Substitutions in a nanobody against a bee protein

The target was ejaculatory bulb-specific protein 3-like from Apidae, possibly a single domain of it: MRYSCIALITLSLLAWVYGEELYSDKYDYIDADDILSNDRLREQYYKCFMDTGPCVTPDSKFMREHILEAIATKCKKCTEKQKTSLNKVADYYAANDPEKWEALIQKVVMDFKDMAGSSDA

The starting binder was a 118-residue nanobody: EVQLQASGGGLVQPGGSLRLSCAASGIDSDFIIMSWYRQAPGKQREVVATIGSSGSTKYQDSVEGRFTISRDMAKNTVYLQMNSLKPEDTAVYFCNAKDLLIGLQHYWGQGTQVTVSS

The predicted pose of the binder on its target:
Amino acid sequence: MRYSCIALITLSLLAWVYGEELYSDKYDYIDADDILSNDRLREQYYKCFMDTGPCVTPDSKFMREHILEAIATKCKKCTEKQKTSLNKVADYYAANDPEKWEALIQKVVMDFKDMAGSSDA
Amino acid sequence: EVQLQASGGGLVQPGGSLRLSCAASGIDSDFIIMSWYRQAPGKQREVVATIGSSGSTKYQDSVEGRFTISRDMAKNTVYLQMNSLKPEDTAVYFCNAKDLLIGLQHYWGQGTQVTVSS
Repeated sequence: MRYSCIALITLSLLAWVYGEELYSDKYDYIDADDILSNDRLREQYYKCFMDTGPCVTPDSKFMREHILEAIATKCKKCTEKQKTSLNKVADYYAANDPEKWEALIQKVVMDFKDMAGSSDA
Repeated sequence: EVQLQASGGGLVQPGGSLRLSCAASGIDSDFIIMSWYRQAPGKQREVVATIGSSGSTKYQDSVEGRFTISRDMAKNTVYLQMNSLKPEDTAVYFCNAKDLLIGLQHYWGQGTQVTVSS
């Protein structure tokens, strides 16, 4: 009798942990439009994500830490604000600089492959 | 399976209007750019209008001010309102969806014929 209640509670907790893990919302106050509308700032973030320049702000370091997985999973672990922000970023580059977007996606795919283990071994 | 169903083509007189529709299924509406392309006889397929998931739009110069692209995210449907139609707009119109994340894949719908003649 008591083992059935404990098993149901532990199964519910496990399902909650595996199915509900989202990225931290600590930086969700940042407006992607403010970054995208500033050419210098936008380029600084792009270089951070491409590993061709430093990630100078705490939010850019946070974003760099998660962007590989976010893109690879179609933002499965994103908050709604993070998903909206990634849509805005993707739309901006697709409309204004598709070559930079394609370069970023290719870099992310290659980095994610390397993290998940080498298929070349 | 990704499917794009384009409709709304037809025969219209110069100066007339048509509204094209493209319903997408089997694909999420997020991280997807939707576009209308057209191909006239003997010409290469060309992009006419594009709309992103954030609502941003872009138009070919020759149609700007006459055509309006719009998107219903809930229905996963893109529209092209074509006003002040000219004979030069005669073409097969295709809708396209591009996944902006993994794969950068293009998906194409069947074409719908638009004919503008007297």

The site was mostly helical, spanning target I71 to I105, with K74 and C75 in a loop. The binder's CDR1 lay against target K83 and N87, CDR2 met D91, and CDR3 reached from I71 and K74 across to W101, E102 and I105. Numbering runs sequentially along each chain and follows no antibody scheme. All structures and binding effects here are computed estimates, and none was measured.

Step 1 combined S53→N in CDR2 with I102→L in CDR3. The S53 backbone had hydrogen-bonded to target D91, and I102 had rested against target I71 and A72. This form was predicted to grip the target less tightly than the starting design, which stayed the lead. N53 added a hydrogen bond to target N87, while L102 moved over to target K74. Leaving the nonpolar patch may have cost more than the new bond returned, though neither substitution was tested alone.

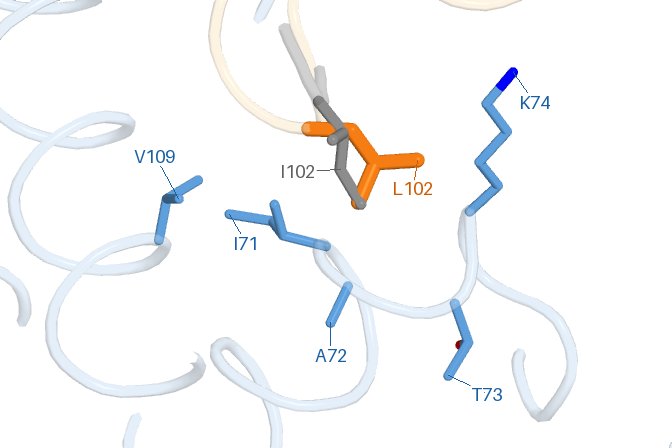
Binder I102→L near target I71, A72, T73, K74 and V109, with the old side chain gray, the new one orange and target residues blue. In every panel, a dashed line is a polar contact in that particular model; some don't hold up in repeat predictions, and the text doesn't count them.

Step 2 tried S53→A alone, at the serine whose backbone bonded to target D91. The modelled interface was plausibly more stable, and this became the current lead. A53 kept the backbone bond and settled against target N87, while binder D30 gained contact with target K83. The hydroxyl was apparently dispensable, and a methyl group seemed to fit well beside N87.

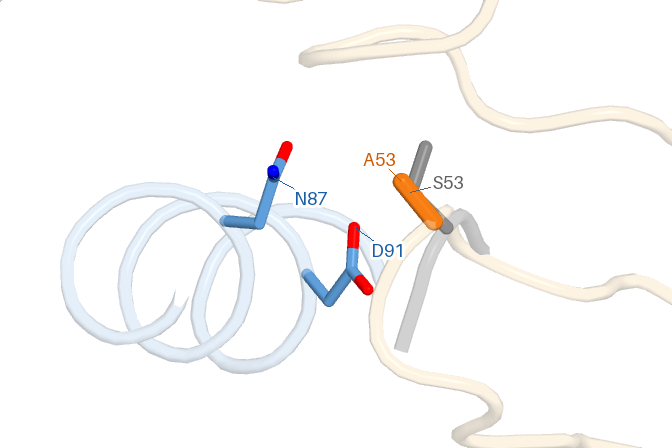
Binder S53→A beside target N87 and D91.

Step 3 made I102→S, replacing the isoleucine that lay against target I71. It left the nanobody a weaker binder in the prediction. S102 only grazed target I105. Binder F31 and L104 found new neighbours, but CDR1 lost its packing against target K83 and the hydrogen bond from D30 to target N87. Removing a hydrophobic support probably let the binder shift.

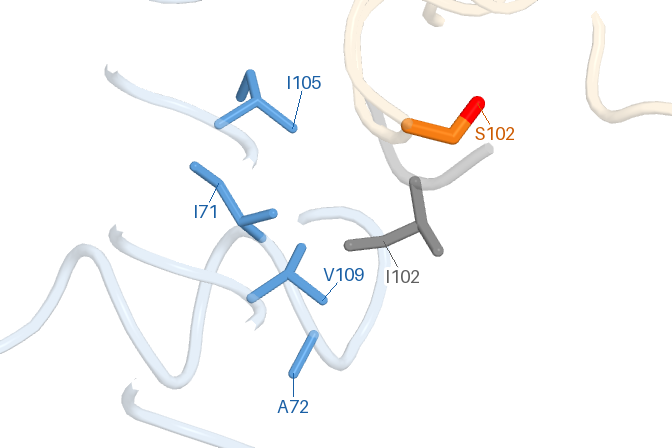
Binder I102→S with target I71, A72, I105 and V109.

Step 4 paired G55→S in CDR2 with D99→T in CDR3. G55 had hardly reached target D91, whereas D99 had formed a salt bridge with target K74. When introduced into the current lead, the pair was predicted to impair binding severely. S55 stayed peripheral, T99 had no lasting contact, and CDR1 lost its hydrogen bonds to target N87. The missing salt bridge could explain this, as could losing glycine's backbone freedom.

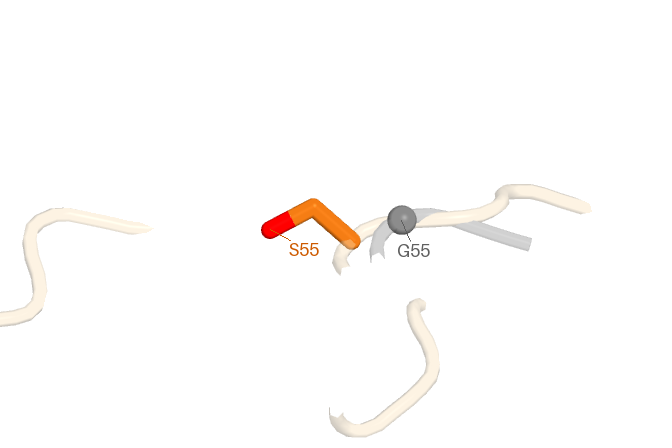
Binder G55→S, with no target residue near enough to be drawn.

Step 5 brought in S54→R in CDR2 and L101→V in CDR3. S54 had touched target K88 and bonded to D91 through both backbone and hydroxyl, while L101 had leaned on target I71 and K74. Compared with the current lead, this binder showed a large loss of predicted affinity. It could not be placed reliably on the target. Arginine may have been too bulky and too positive beside K88, and valine may have lacked leucine's reach.

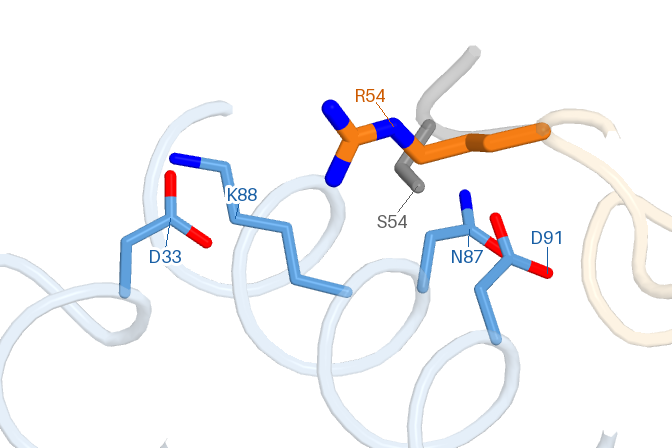
Binder S54→R with target D33, N87, K88 and D91.

Step 6 joined D30→E in CDR1 to I102→T. D30 had touched target K83 and hydrogen-bonded to N87, and I102 had covered target I71. This form was expected to grip far less tightly. E30 made a salt bridge to K83 and a backbone bond to N87, but T102 merely brushed target I105. Despite some new packing elsewhere, binder F31 lost its K83 contact and its backbone bond to N87, and binder K98 lost its bridge to target E102. The new ion pair seemingly could not pay for that rearrangement.

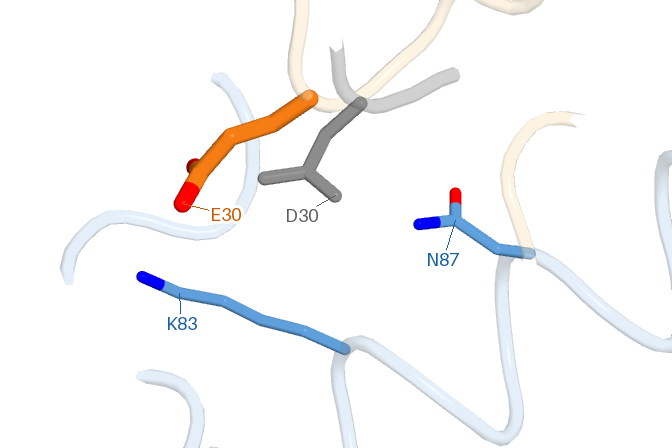
Binder D30→E beside target K83 and N87.

Step 7 tested S56→N in CDR2 with L104→F in CDR3. S56 had sat at the fringe of target D91, and L104 had lain against target E102 and I105. The computed interface was plausibly about as stable as before, and the lead was unchanged. N56 stayed marginal, while F104 kept leucine's partners and added target W101. There appeared to be room for a ring, with no evident benefit.

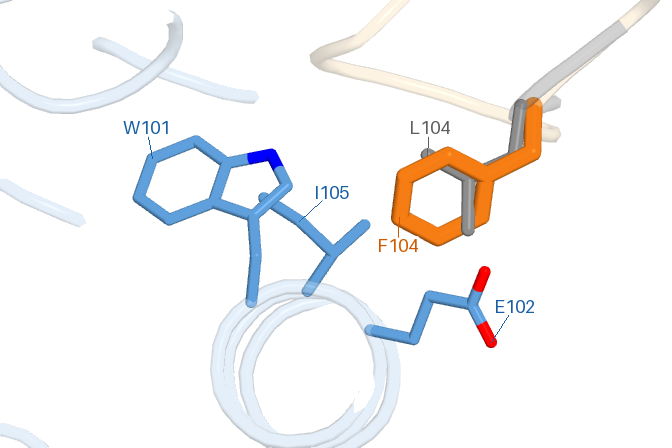
Binder L104→F with target W101, E102 and I105.

Step 8 combined the peripheral S56→N with L100→Y in CDR3. L100 had nestled against target A90 and A94, its backbone bonded to target W101. The pair left the nanobody a much weaker predicted binder, with no trustworthy bound arrangement. Since N56 had been tolerated in step 7, suspicion fell on the tyrosine, whose ring may have been too large to sit so close to the helix.

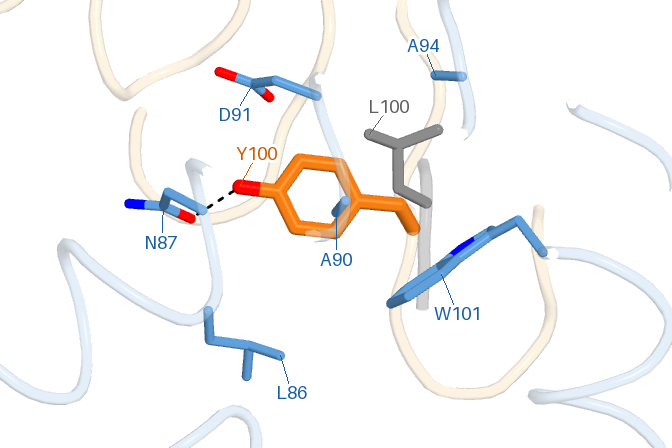
Binder L100→Y among target L86, N87, A90, D91, A94 and W101.

Step 9 made L100→T alone, at the same leucine over target A90 and A94. In this binder it had essentially no effect on predicted binding and was not kept. T100 held on to A90 and the backbone bond to target W101 but gave up A94, while binder L101 picked up target L86. A smaller side chain seemed sufficient here.

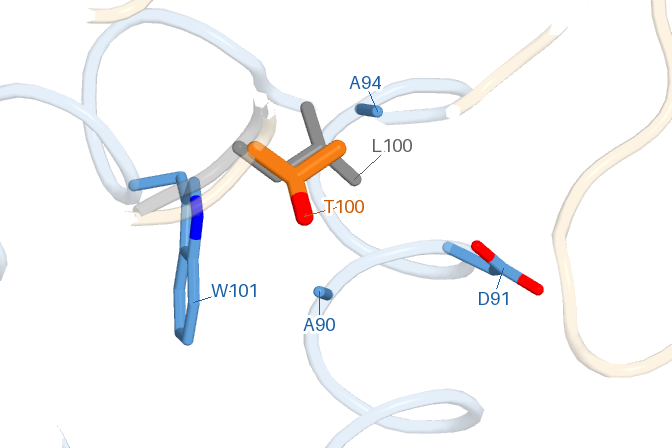
Binder L100→T with target A90, D91, A94 and W101.

Step 10 introduced D30→Y and L104→I. D30 had engaged target K83 and N87, and L104 had contacted target E102 and I105. Against the current lead, computed affinity fell sharply. Y30 still touched K83 but made no bond to N87, I104 lost I105, and the bridge from binder K98 to E102 disappeared. Both loops gave something up, so either substitution could have been responsible.

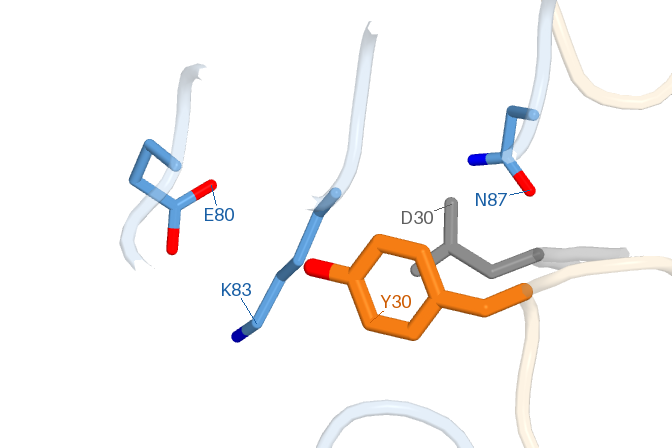
Binder D30→Y near target E80, K83 and N87.

Step 11 replaced two lysines, with K58→T in CDR2 and K98→D in CDR3. K58 had hydrogen-bonded to the backbone of target A95, and K98 had paired with target E102. This form was predicted to hold the target far less tightly, and its placement was too uncertain to read contacts from. An aspartate facing E102 could have been repelled, although losing the K58 bond may also have mattered.

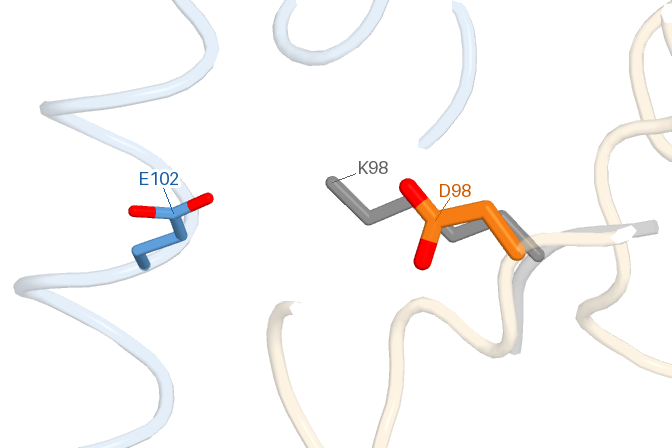
Binder K98→D and target E102.

Step 12 isolated D30→E, lengthening the acid that met target K83 and N87. The modelled interface was plausibly much less stable, and no dependable binding geometry emerged. The charge was unchanged, so the extra methylene presumably fitted poorly in this particular lead.

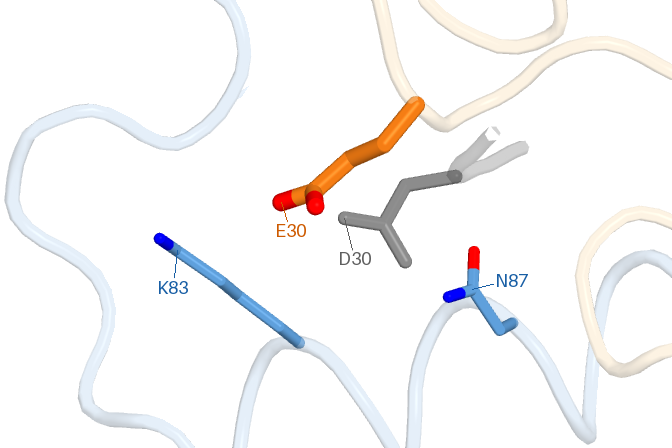
Binder D30→E with target K83 and N87.

Step 13 coupled S54→G with L100→I. S54 had contacted target K88 and D91, and L100 had met target A90, A94 and W101. Together they left a far weaker binder by prediction. G54 retained only the backbone bond to D91, I100 traded A94 for packing against W101, and binder F31 lost target K83. Since position 100 had tolerated threonine, which is also beta-branched, the missing serine hydroxyl was the likelier cause, though this was not isolated.

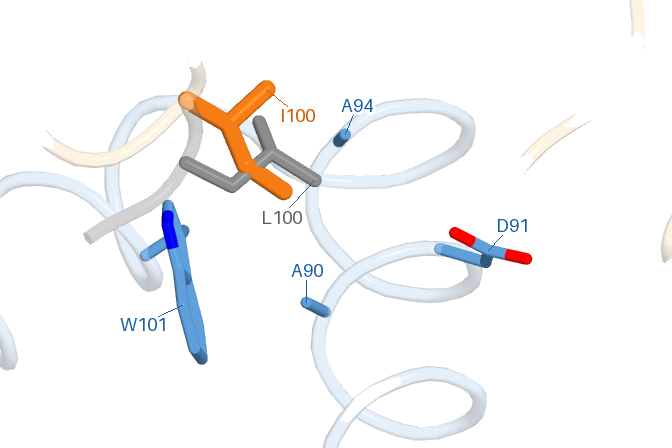
Binder L100→I with target A90, D91, A94 and W101.

Step 14 put K98→T together with L100→T. K98 had bridged to target E102, and L100 had covered target A90 and A94. Introduced together, they improved predicted binding, and both joined A53 in the current lead. T98 made no persistent contact, and T100 behaved as in step 9. Binder F31 gained target K74, S54 gained target N87, and L104 exchanged target I105 for P98. Because L100→T alone had been neutral, K98→T seemed to make the difference, by itself or with T100. Shedding the long lysine may have let the loops seat better.

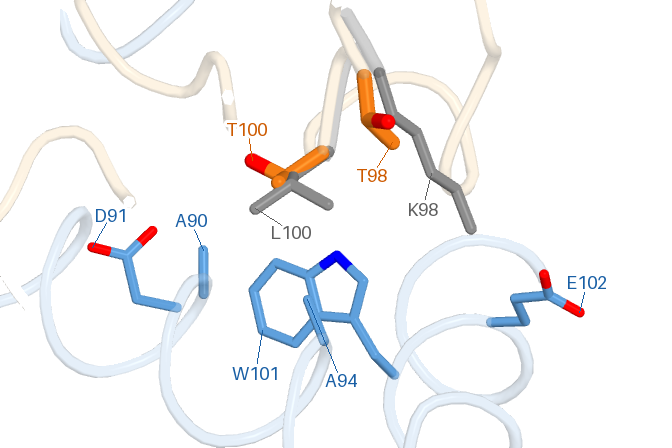
Binder L100→T and K98→T with target A90, D91, A94, W101 and E102.

Step 15 made F31→Q and I33→Y in CDR1. F31 had been surrounded by target K74, C75, K83, L86 and N87, with a backbone bond to N87, while I33 had only skimmed target D91 and A94. Relative to the current lead, this binder showed a large drop in expected affinity and had no credible position on the target. Glutamine probably could not replace the ring's broad nonpolar surface, and tyrosine may have crowded the helix.

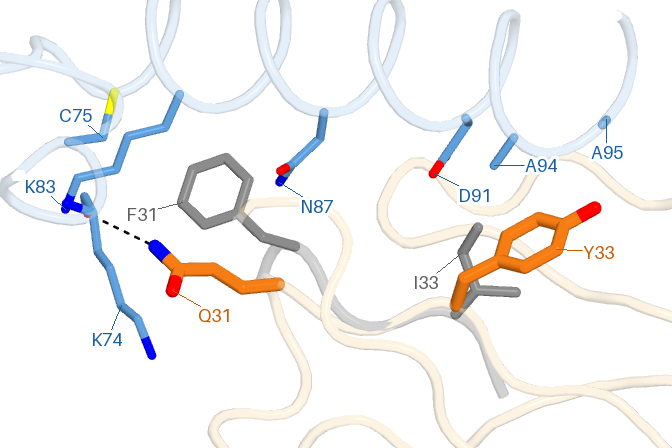
Binder F31→Q and I33→Y with target K74, C75, K83, N87, D91, A94 and A95.

Step 16 combined D30→E and I102→S. D30 still met target K83 and N87, while I102 by now only grazed target I105. This form was predicted to grip more tightly and became the current lead. E30 formed a salt bridge with K83 and a backbone bond to N87, despite lying near the like-charged target E80, and S102 stayed marginal. Binder F31 lost its backbone bond to N87, and D99 its bridge to target K74.

Each substitution had done harm alone in the earlier lead, so the threonines at 98 and 100 may have changed what fitted. In particular, I102 no longer had a contact with target I71 to lose. The contacts did not fully explain the gain, however.

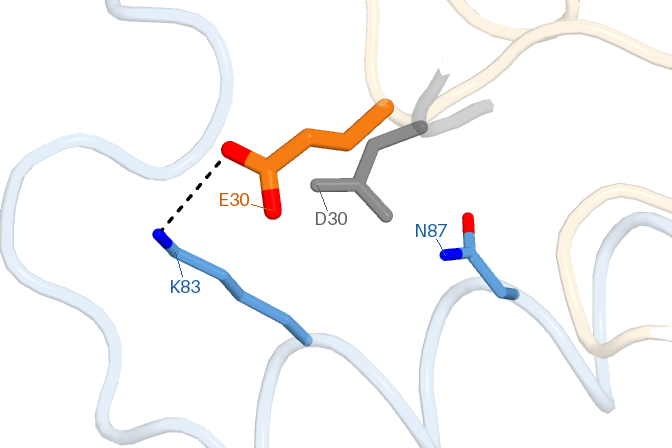
Binder D30→E next to target K83 and N87.

Step 17 tried I33→L with L104→G. I33 had been on the edge of target D91 and A94, while L104 had spread across target A94, P98, W101 and E102. The predicted interface was plausibly far less stable, and the lead stood. L33 reached A94, but G104 had no stable contact. Binder E30 lost its bonds to target K83 and N87, and F31 came off target K74, although the two interactions lost in step 16 returned. Stripping away the leucine at 104 was the most plausible cause, but a share for L33 could not be excluded.

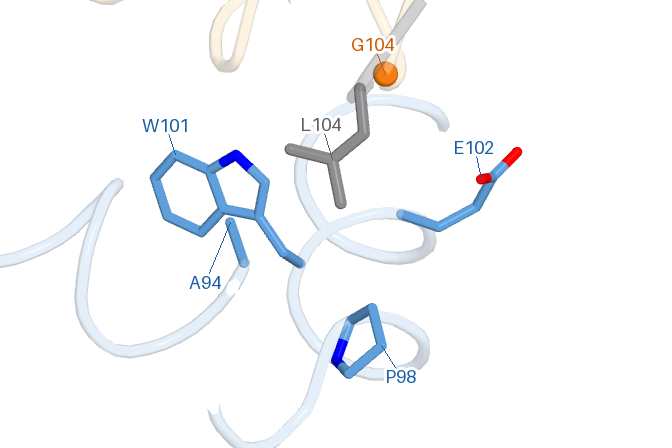
Binder L104→G with target A94, P98, W101 and E102.

The best design overall came from step 16 and carried D30→E, S53→A, K98→T, L100→T and I102→S. It was predicted to bind far better than the start, with a confidently modelled interface.

Its sequence was: EVQLQASGGGLVQPGGSLRLSCAASGIDSEFIIMSWYRQAPGKQREVVATIGASGSTKYQDSVEGRFTISRDMAKNTVYLQMNSLKPEDTAVYFCNATDTLSGLQHYWGQGTQVTVSS

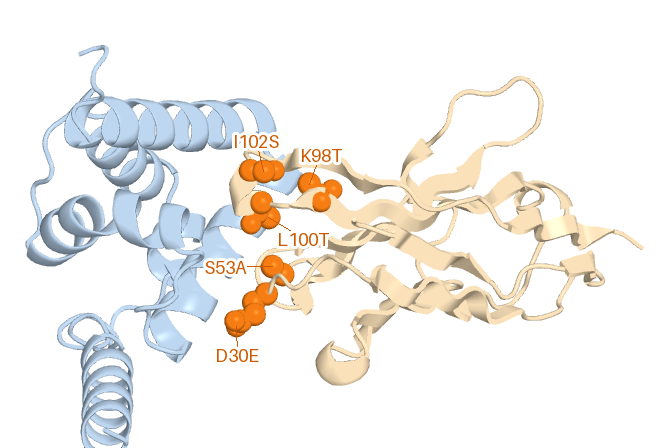
The whole final complex, with the target pale blue, the binder pale orange and the side chains that differ from the start as orange spheres.

Taken together, the predictions favored a binder that met the target helix from N87 to A94 with small side chains and backbone hydrogen bonds. That meant alanine at 53, serine at 54 with its hydroxyl on target D91, and a modest residue such as threonine at 100, over target A90 and bonded to W101. Larger hydrophobic residues flanked this centre, with F31 against target K74, C75, L86 and N87, L101 against target K74, and L104 over target A94, P98, W101 and E102.

Other predicted preferences depended on context. With K98 and L100 present, aspartate at 30 and isoleucine at 102 did best. Once both threonines were in, the pair of E30, bridging to target K83, and S102 did better. The salt bridges from binder 98 and 99 were absent from the best design, so neither looked essential. The predictions disfavored designs that put bulk at 54 or 100, removed the side chain at 54 or 104, gave up the ring at 31 or the acid at 30, or pointed an acid at target E102, though each of those warnings came from paired substitutions.